# Editing a nanobody against a SpoVT-AbrB domain-containing protein

The target is a SpoVT-AbrB domain-containing protein, or one domain of it.

Target sequence: MQKLKEHVGVNGLCIPTQIMEEYGIKEGSSVTVELDRGCIKIFPKEVTPDEIENNALGYLLENVGDAVVIEKPEFCKDKWNVPVLYAEKEVGRLVFSKSGGLISDESSAPREIIERINED

Starting nanobody, numbered sequentially rather than by an antibody scheme: EVQLVESGGGQVETGGSLRLSCQASGSISDIRVMAWFRQRPGKEREFVATIGISDGSTTYGSSVKGRFTISRDNAKSTVYLQMNSLKPEDTAVYYCYALQGNDKSWGQGTQVTVSS

Computed backbone of the complex, before any changes:
């Protein structure tokens, strides 16, 4: 059993990111917090294809607009891939981590998607 | 084809609350996502919130996160938007949106006015 000593501050309890990463919890990912009789348990959130689909649609609706559609999320090499289409042509791709966080530097930027929509 | 009808709009004072409803009817099988958008005066339509119909997962626009809650009642084919801590800048026409397969449907909109 490994023990960590931390102090509760004005913003609550801070656990170092390197410790959280050892348990599969990365910056920007979601967790399930279970509260039980004097303890707090933190678990990585299980992510489904439907949840990835909703995350992708929400991101596109907010940042690109409603002209695009997506294909079903594909899980490959520990990442989720979501092709973005306009008029049956792929105009971008969104990549999410295993825990459902968008990986911006591996994803098409919203401006790139918008430019590809406008080229046609 | 799916039809969307919004209701629950009206006038409320700053700090107040309203609950919008959007009922889907017609050919409602295979709806993937329902969402709320709004169009503020002189602005383009902007994203407010989504809900995945099968799994209930939600996303929110940054300007409403923490104040608005989207929810569903699949038995009634209805999606709600609970709006709390309303501000004058929330004044807008609120539109319901549904994605069925790749087909997009919009409601007619409902006016929300937040007075000082």
């Amino acid at each position: 059993m490994q023990k960590l000593k931390e102090h509760v501050g004005v913003n609550g309890l801070c656990i170092p990111t390197q410790i959280m990463e050892e348990y599969g919890i990365k910056e920007g990912s979601s967790v399930t917090v279970e509260l039980d009789r004097g303890c707090i348990k933190i678990f990585p959130k299980e992510v489904t294809p439907d949840e990835i689909e909703n995350n992708a649609l929400g991101y596109l609706l907010e940042n690109v607009g409603d002209a695009v559609v997506i294909e079903k999320p594909e899980f490959c090499k520990d990442k989720w891939n979501v092709p973005v289409l306009y008029a049956e042509k792929e105009v971008g791709r969104l990549v999410f981590s295993k825990s459902g966080g968008l990986i911006s530097d591996e994803s098409s930027a919203p401006r790139e998607i918008i430019e590809r929509i406008n080229e046609d | 084809e799916v039809q969307l009808v919004e209701s629950g709009g009206g006038q409320v004072e700053t700090g107040g609350s309203l609950r919008l409803s959007c009922q889907a009817s017609g050919s409602i099988s295979d709806i993937r996502v329902m969402a709320w958008f709004r169009q503020r005066p002189g602005k383009e339509r902007e994203f407010v919130a989504t809900i995945g119909i099968s799994d209930g997962s939600t996303t929110y626009g940054s300007s409403v996160k923490g104040r608005f809650t989207i929810s569903r009642d699949n038995a009634k084919s209805t999606v709600y938007l609970q709006m709390n801590s309303l501000k004058p800048e929330d004044t807008a026409v609120y539109y319901c949106y549904a994605l069925q397969g790749n087909d997009k449907s919009w409601g007619q909109g409902t006016q929300v006015t937040v007075s000082s």

Every structure and every effect on binding described here is computed, not measured.

## Step 1: Arg32Pro and Ser54Leu

Q: The nanobody's Arg32, in CDR1, forms a salt bridge with target Glu53, and its Ser54, in CDR2, hydrogen-bonds to target Asp50. What happens with proline and leucine in their places?

A: The variant is a poorer predicted binder, so the starting sequence remains the working design. No reliable bound pose emerges. Neither new side chain can make the old polar contact, which may explain the loss, though their effects can't be separated.

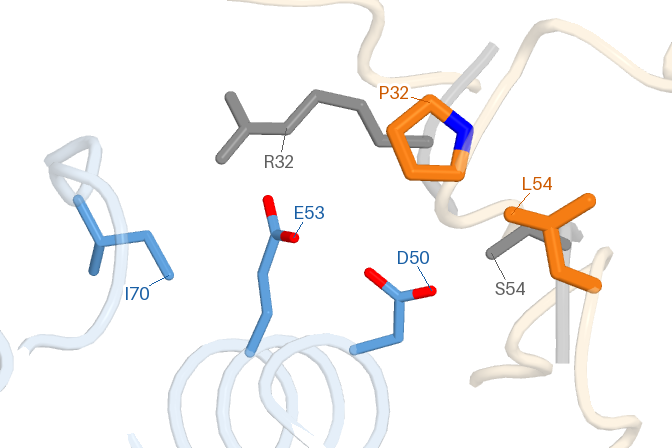
Arg32Pro and Ser54Leu near target Asp50, Glu53 and Ile70, with old side chains gray, new ones orange and target residues blue. In every panel, a dashed line is a polar contact in that particular model; the text follows the consensus of the predictions, so the two can differ.

## Step 2: Gly52Asn and Ser57Asn

Q: In CDR2, Gly52 grazes target Asn54, while Ser57 hydrogen-bonds to it through both backbone and side chain. How does an asparagine at each position fare?

A: The pair is predicted to destabilize the complex and is dropped. The nanobody can't be placed with confidence, but one possibility is that larger side chains crowd the loop where it meets target Asn54.

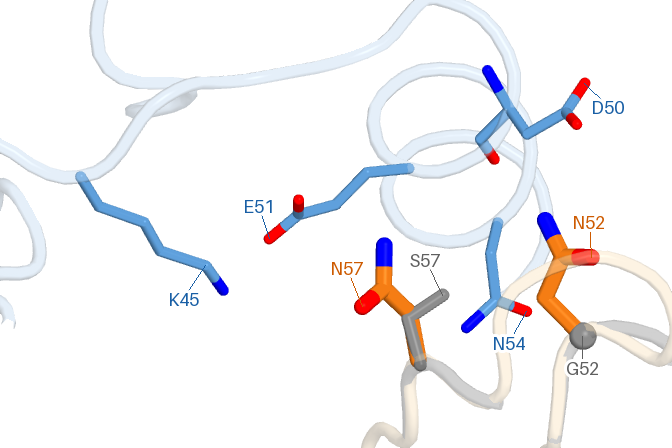
Gly52Asn and Ser57Asn laid onto the earlier design's pose, near target Lys45, Asp50, Glu51 and Asn54.

## Step 3: Leu99Glu and Lys104Ile

Q: In CDR3, Leu99 rests against target Leu57, and Lys104 lies along target Asp66 and hydrogen-bonds to its backbone. What if they become glutamate and isoleucine?

A: This is a much poorer predicted binder, and the working design stands. With no dependable pose, the reason is an inference: the edits put a charge beside a hydrophobic target residue and make the loop more negative against an acidic surface.

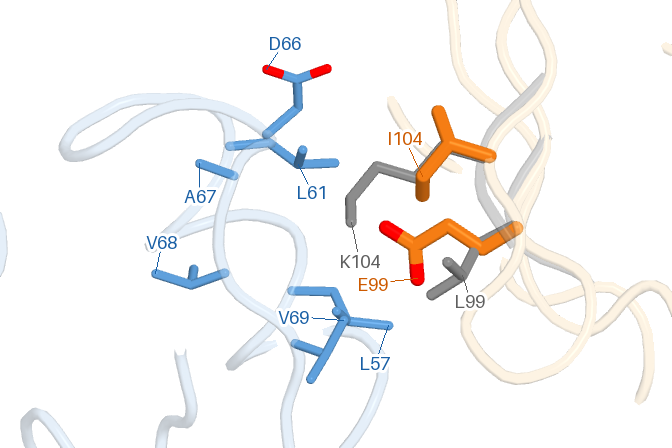
Leu99Glu and Lys104Ile overlaid on the earlier design's pose, with target Leu57, Leu61 and Asp66 through Val69.

## Step 4: Ser54Asp

Q: The nanobody's Ser54 hydrogen-bonds to target Asp50. What does an aspartate do here?

A: Predicted binding is about the same, and serine stays. The new aspartate sits close to the like charge of target Asp50, so the contacts don't explain why it is tolerated.

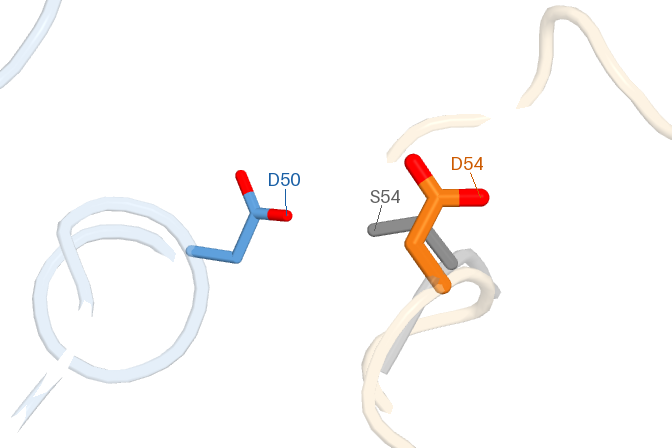
Ser54Asp beside target Asp50.

## Step 5: Thr59Tyr

Q: Thr59, in CDR2, only brushes Asn55 and Gly58 on a target helix. How does the larger tyrosine compare?

A: It is predicted to stabilize the complex greatly, and Thr59Tyr joins the working design. The tyrosine packs against the target's Gly58, Tyr59 and Glu62, and hydrogen-bonds to that glutamate. Glycine leaves an open patch on a helix, and the ring probably covers surface that threonine could hardly reach.

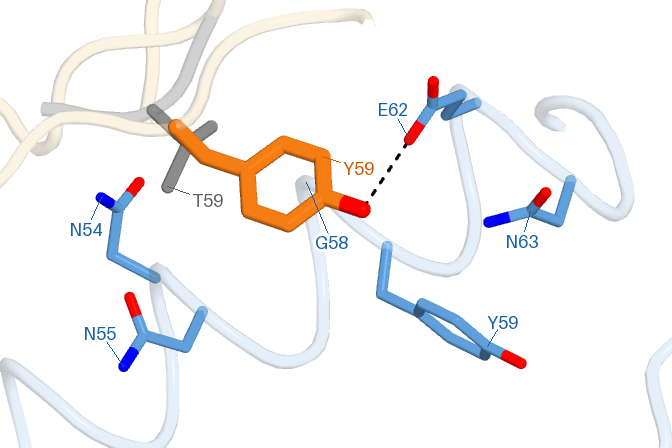
Thr59Tyr with target residues including Asn55, Gly58, Tyr59 and Glu62.

## Step 6: Ile51His and Thr58Tyr

Q: Also in CDR2, Ile51 lightly touches target Asn54, and Thr58 skims target Asn54 and Asn55. What comes of histidine and tyrosine here?

A: The result is a far poorer predicted binder, and neither edit is kept. There is no trustworthy pose to inspect. This isoleucine usually faces a nanobody's core, so histidine might unsettle the loop, but the bulky tyrosine could also be responsible.

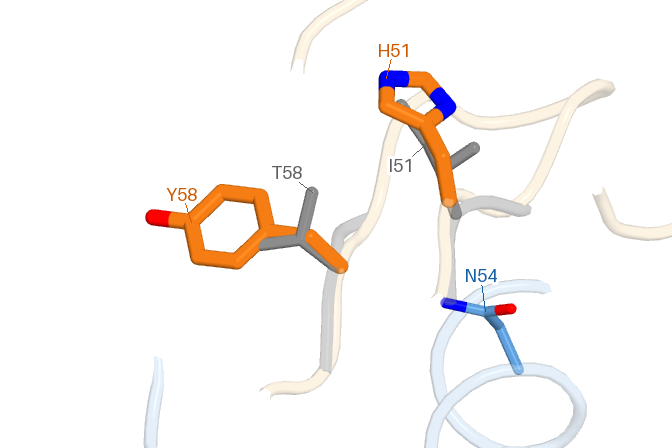
Ile51His and Thr58Tyr near target Asn54.

## Step 7: Ser54Lys and Tyr97Phe

Q: In the working design, Ser54 now only grazes target Asp50, while Tyr97, in CDR3, leans on target Leu61. Do lysine and phenylalanine make a difference?

A: The predicted stability of the complex hardly moves, and the edits are not carried forward. Lysine makes only glancing contact with target Asp50, and phenylalanine still packs against target Leu61. This suggests that the ring of Tyr97 matters more than its hydroxyl.

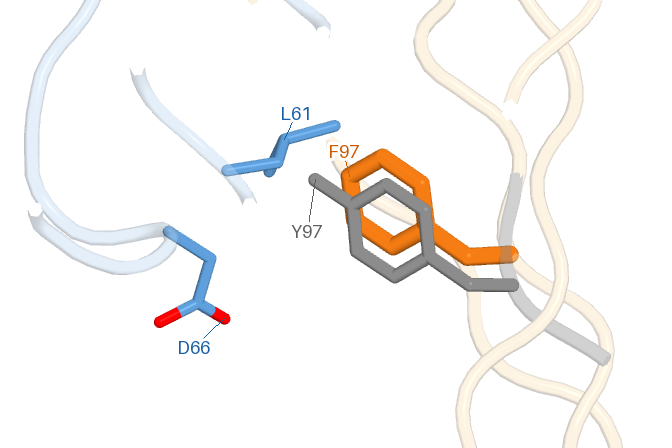
Tyr97Phe with target Leu61 and Asp66.

## Step 8: Tyr59Leu

Q: The nanobody's Tyr59 covers the target's Gly58, Tyr59 and Glu62, with a hydrogen bond to the last. What happens when leucine takes its place?

A: Leucine is predicted to destabilize the complex severely, so tyrosine stays. The variant has no convincing pose. Hydrophobicity alone seems insufficient here, and the site probably favors the flat ring, the hydroxyl or both.

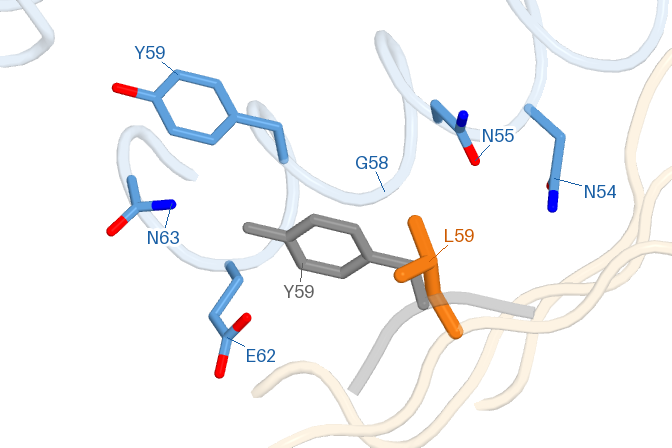
Tyr59Leu with target residues including Gly58, Tyr59, Glu62 and Asn63.

## Step 9: Tyr97Asn

Q: The nanobody's Tyr97 sits against target Leu61. How does a smaller, polar asparagine fare?

A: It makes a poorer predicted binder and is set aside. Asn97 has no lasting contact with the target. The nanobody's Lys104 also stops packing against target Asp66 and gains a hydrogen bond to the backbone of target Val68. The likely cost is the lost hydrophobic cover for target Leu61.

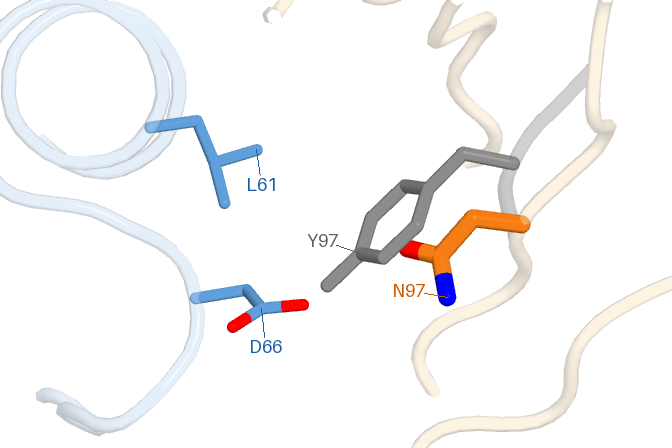
Tyr97Asn near target Leu61 and Asp66.

## Step 10: Asp55Ser and Asn102Arg

Q: Asp55, in CDR2, touches target Asp50 and hydrogen-bonds to the backbone of target Glu51, near that residue's negative charge. Asn102, in CDR3, rests on target Val69. What do serine and arginine change?

A: Together they give a much better predicted binder, and both enter the working design. Ser55 packs against target Asp50 and Glu51, while Arg102 forms salt bridges with target Glu71 and Glu88 and lies against target Leu85.

Elsewhere, the nanobody's Arg32 gains packing with target Glu53 and a hydrogen bond to the backbone of target Ile70, and its Val33 meets target Asn54. Its Ser57 loses the side-chain bond to target Asn54, and its Lys104 the packing with target Asp66. Less repulsion and new charge pairing plausibly both help, but this step can't divide the credit.

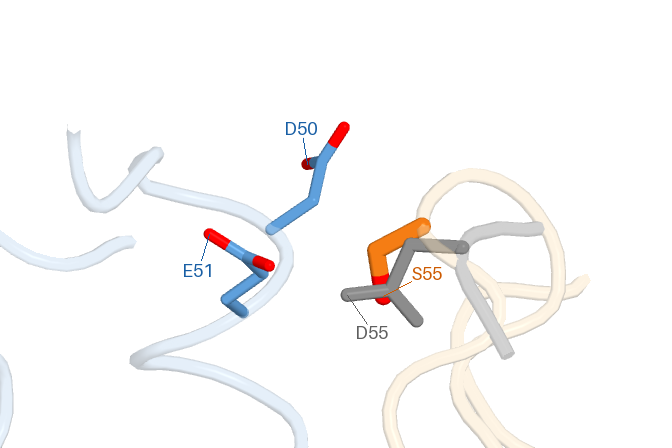
Asp55Ser beside target Asp50 and Glu51.

## Step 11: Arg32Lys

Q: The nanobody's Arg32 now packs and pairs charges with target Glu53, and bonds to the backbone of target Ile70. How does lysine, also positive, compare?

A: The swap is predicted to destabilize the complex strongly, and arginine is retained. Lysine keeps the salt bridge but loses the packing and the backbone bond. The nanobody's Val33 also loses its packing with target Asn54 and Leu57, as does its Phe37 with target Asp66. Charge is apparently not enough: arginine's broad guanidinium group can engage several partners at once.

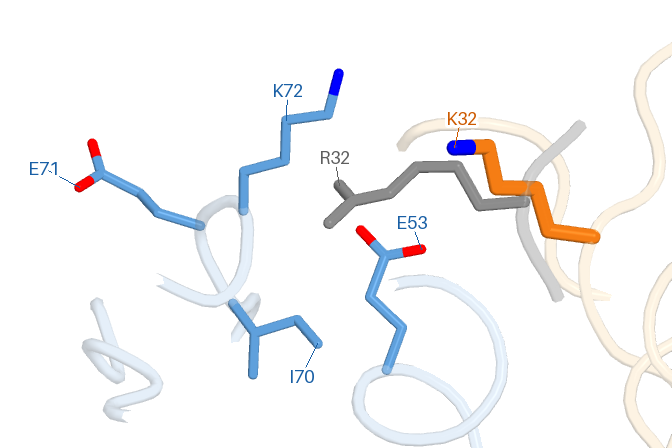
Arg32Lys with target Glu53, Ile70, Glu71 and Lys72.

## Step 12: Arg32Glu

Q: The same Arg32 links target Glu53 and Ile70. What if glutamate reverses its charge?

A: A far poorer predicted binder results, so Arg32 stays again. Glu32 finds no steady partner, and the nanobody's Val33 and Thr50 lose contacts with target Asn54, as does its Phe37 with target Asp66. Repulsion from target Glu53 probably adds to the loss of arginine's particular shape.

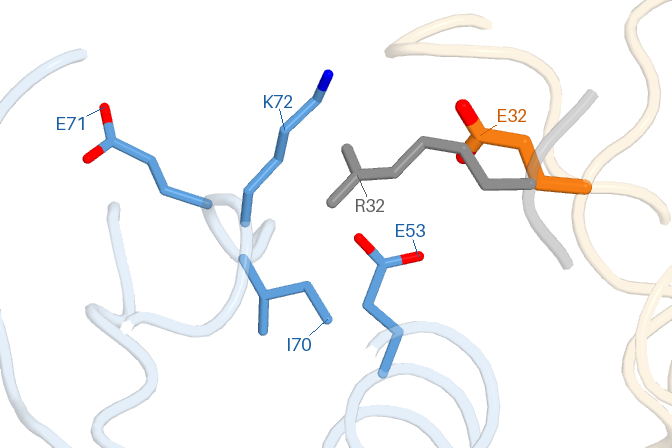
Arg32Glu with target Glu53, Ile70, Glu71 and Lys72.

## Step 13: Ser57Asn and Arg102Lys

Q: The nanobody's Ser57 touches target Glu51 and uses its backbone to hydrogen-bond to target Asn54. Its Arg102 engages target Glu71, Glu88 and Leu85. What follows from asparagine and lysine here?

A: The pair is predicted to destabilize the complex substantially and is discarded. Asn57 adds hydrogen bonds to target Asn54 and Asn55, but Lys102 makes no salt bridges and merely grazes target Val69. The nanobody's Arg32 and Val33 also give up the contacts gained in step 10. Losing the arginine looks the likelier cause, although Ser57Asn was also part of the poorer variant in step 2.

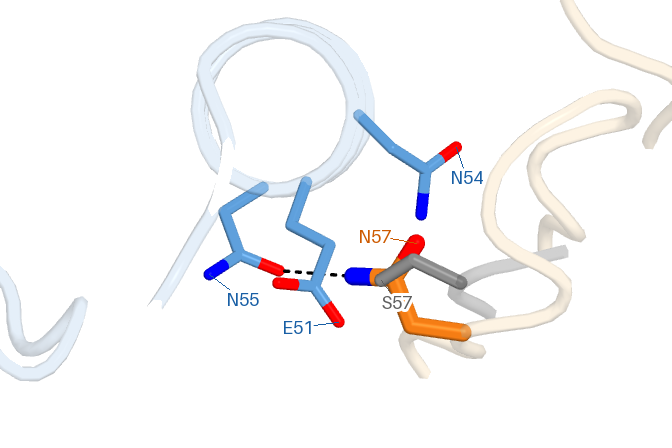
Ser57Asn with target Glu51, Asn54 and Asn55.

## Step 14: Tyr97Ser

Q: The nanobody's Tyr97 still packs against target Leu61. What does serine do in its place?

A: Serine makes a much poorer predicted binder, and tyrosine remains. Ser97 holds no steady target contact. The nanobody's Arg32, Val33 and Leu99 lose contacts with target Ile70, Asn54 and Val69 respectively, though its Arg102 picks up that valine. With phenylalanine tolerated and both asparagine and serine costly, this position seems to need a large hydrophobic ring.

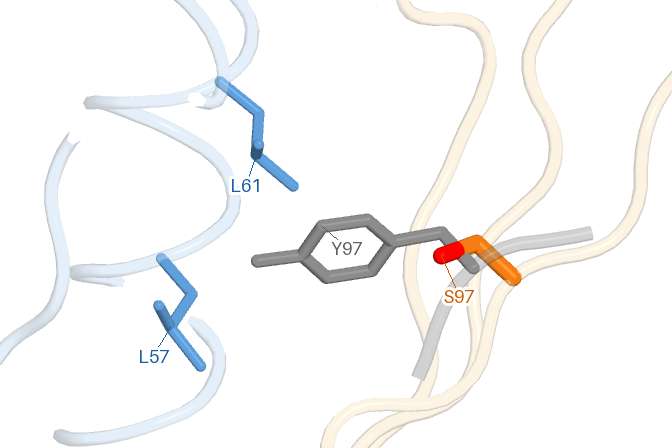
Tyr97Ser near target Leu57 and Leu61.

## Step 15: Ser57Lys

Q: The nanobody's Ser57 lies against target Glu51, its backbone bonded to target Asn54. How does lysine fare beside that glutamate?

A: It is predicted to destabilize the complex sharply and is not kept. No reliable pose is found, so contacts can't explain the result. A long side chain may fit badly where the loop runs close to the helix, even with a complementary charge.

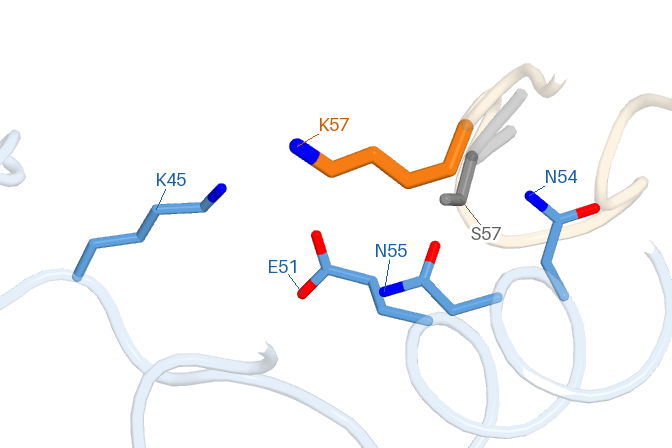
Ser57Lys with target Lys45, Glu51, Asn54 and Asn55.

## Step 16: Ile51Val

Q: The nanobody's Ile51 has only marginal contact with target Asn54. What is the effect of trimming it to valine?

A: Predicted binding is essentially unchanged, and the working design keeps isoleucine. Valine touches target Asn54 just as lightly. Both side chains are branched and hydrophobic, so they probably support the loop similarly.

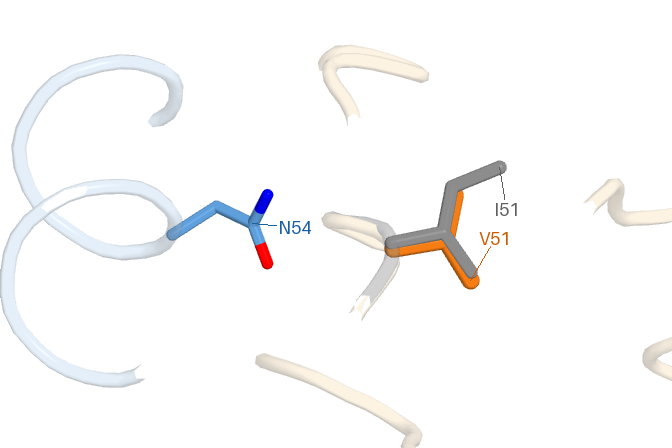
Ile51Val near target Asn54.

## Step 17: Ala35Met and Gly52His

Q: Ala35, in CDR1, just reaches target Leu61, and the backbone of Gly52, in CDR2, now hydrogen-bonds to target Asn54. What happens with methionine and histidine?

A: The variant is a far poorer predicted binder, and both edits are dropped. Its placement on the target is uncertain. These small residues may be what lets the nanobody approach the helix, in which case either replacement could get in the way.

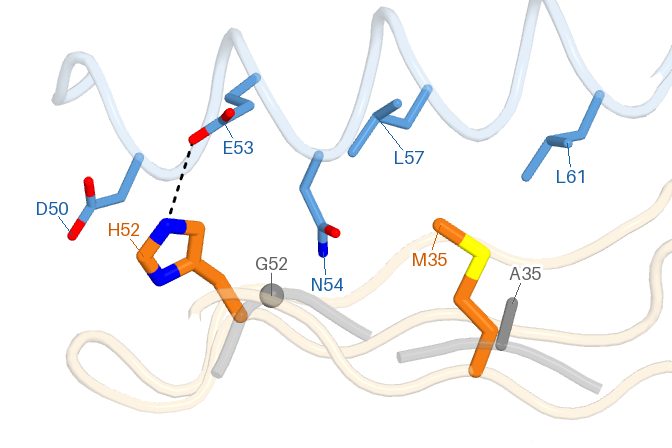
Ala35Met and Gly52His with target Asp50, Glu53, Asn54, Leu57 and Leu61.

## Step 18: Ser55Ala

Q: The nanobody's Ser55 nestles against target Asp50 and Glu51. What changes when alanine removes its hydroxyl?

A: The complex is predicted to be about as stable as before, so serine stays. Ala55 only brushes target Thr48, Asp50 and Glu51, while the nanobody's Phe47 gains contact with target Gly58. The hydroxyl appears dispensable, and a small, uncharged residue may be enough.

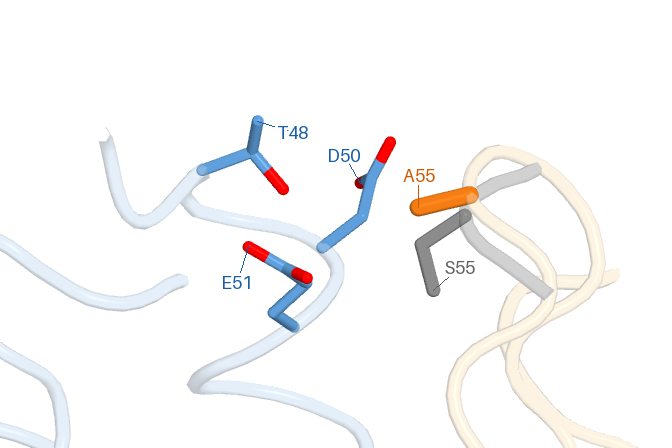
Ser55Ala beside target Thr48, Asp50 and Glu51.

## The final design

The best design overall carries Asp55Ser, Thr59Tyr and Asn102Arg. It is a far better predicted binder than the start, with a confidently modelled interface.

Final sequence: EVQLVESGGGQVETGGSLRLSCQASGSISDIRVMAWFRQRPGKEREFVATIGISSGSTYYGSSVKGRFTISRDNAKSTVYLQMNSLKPEDTAVYYCYALQGRDKSWGQGTQVTVSS

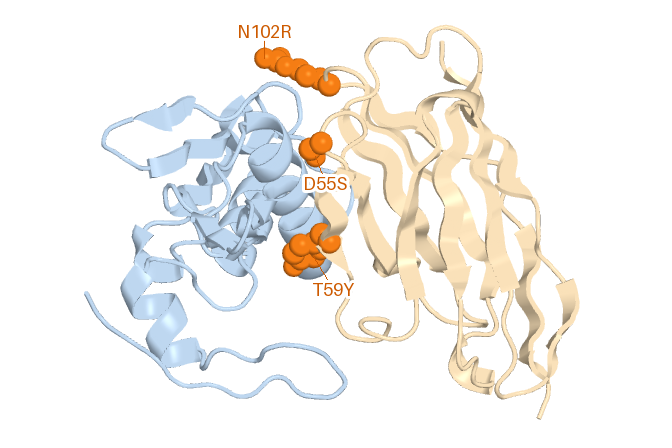
The whole final complex, with the target pale blue, the nanobody pale orange and the side chains from Asp55Ser, Thr59Tyr and Asn102Arg as orange spheres.

## What this target wants from a binder

The predictions favor arginines that reach the target's acidic residues: one at nanobody position 32 for target Glu53 and the Ile70 backbone, and one at 102 for target Glu71 and Glu88. Lysine is no substitute at 32, and probably not at 102, where the evidence comes from paired edits.

They also favor aromatic rings against the target helix, with tyrosine at 59 over target Gly58 and Glu62, and tyrosine or phenylalanine at 97 on target Leu61. The nanobody's Val33, Leu99 and framework Phe37 and Phe47 complete the modelled hydrophobic cover of target Leu57 and Leu61, while its Lys104 and Trp106 hold the loop around target Asp66.

In CDR2, the predictions favor keeping Gly52 and Ser57, whose backbones bond to target Asn54, and a small neutral residue at 55. Nanobody position 54 tolerates either charge, and 51 accepts valine. The changes to avoid are glutamate at 32, lysine at 57, leucine at 59 and small polar residues at 97. On the weaker evidence of paired edits, the predictions also discourage added bulk at 35, 51, 52 or 58 and a more negative CDR3.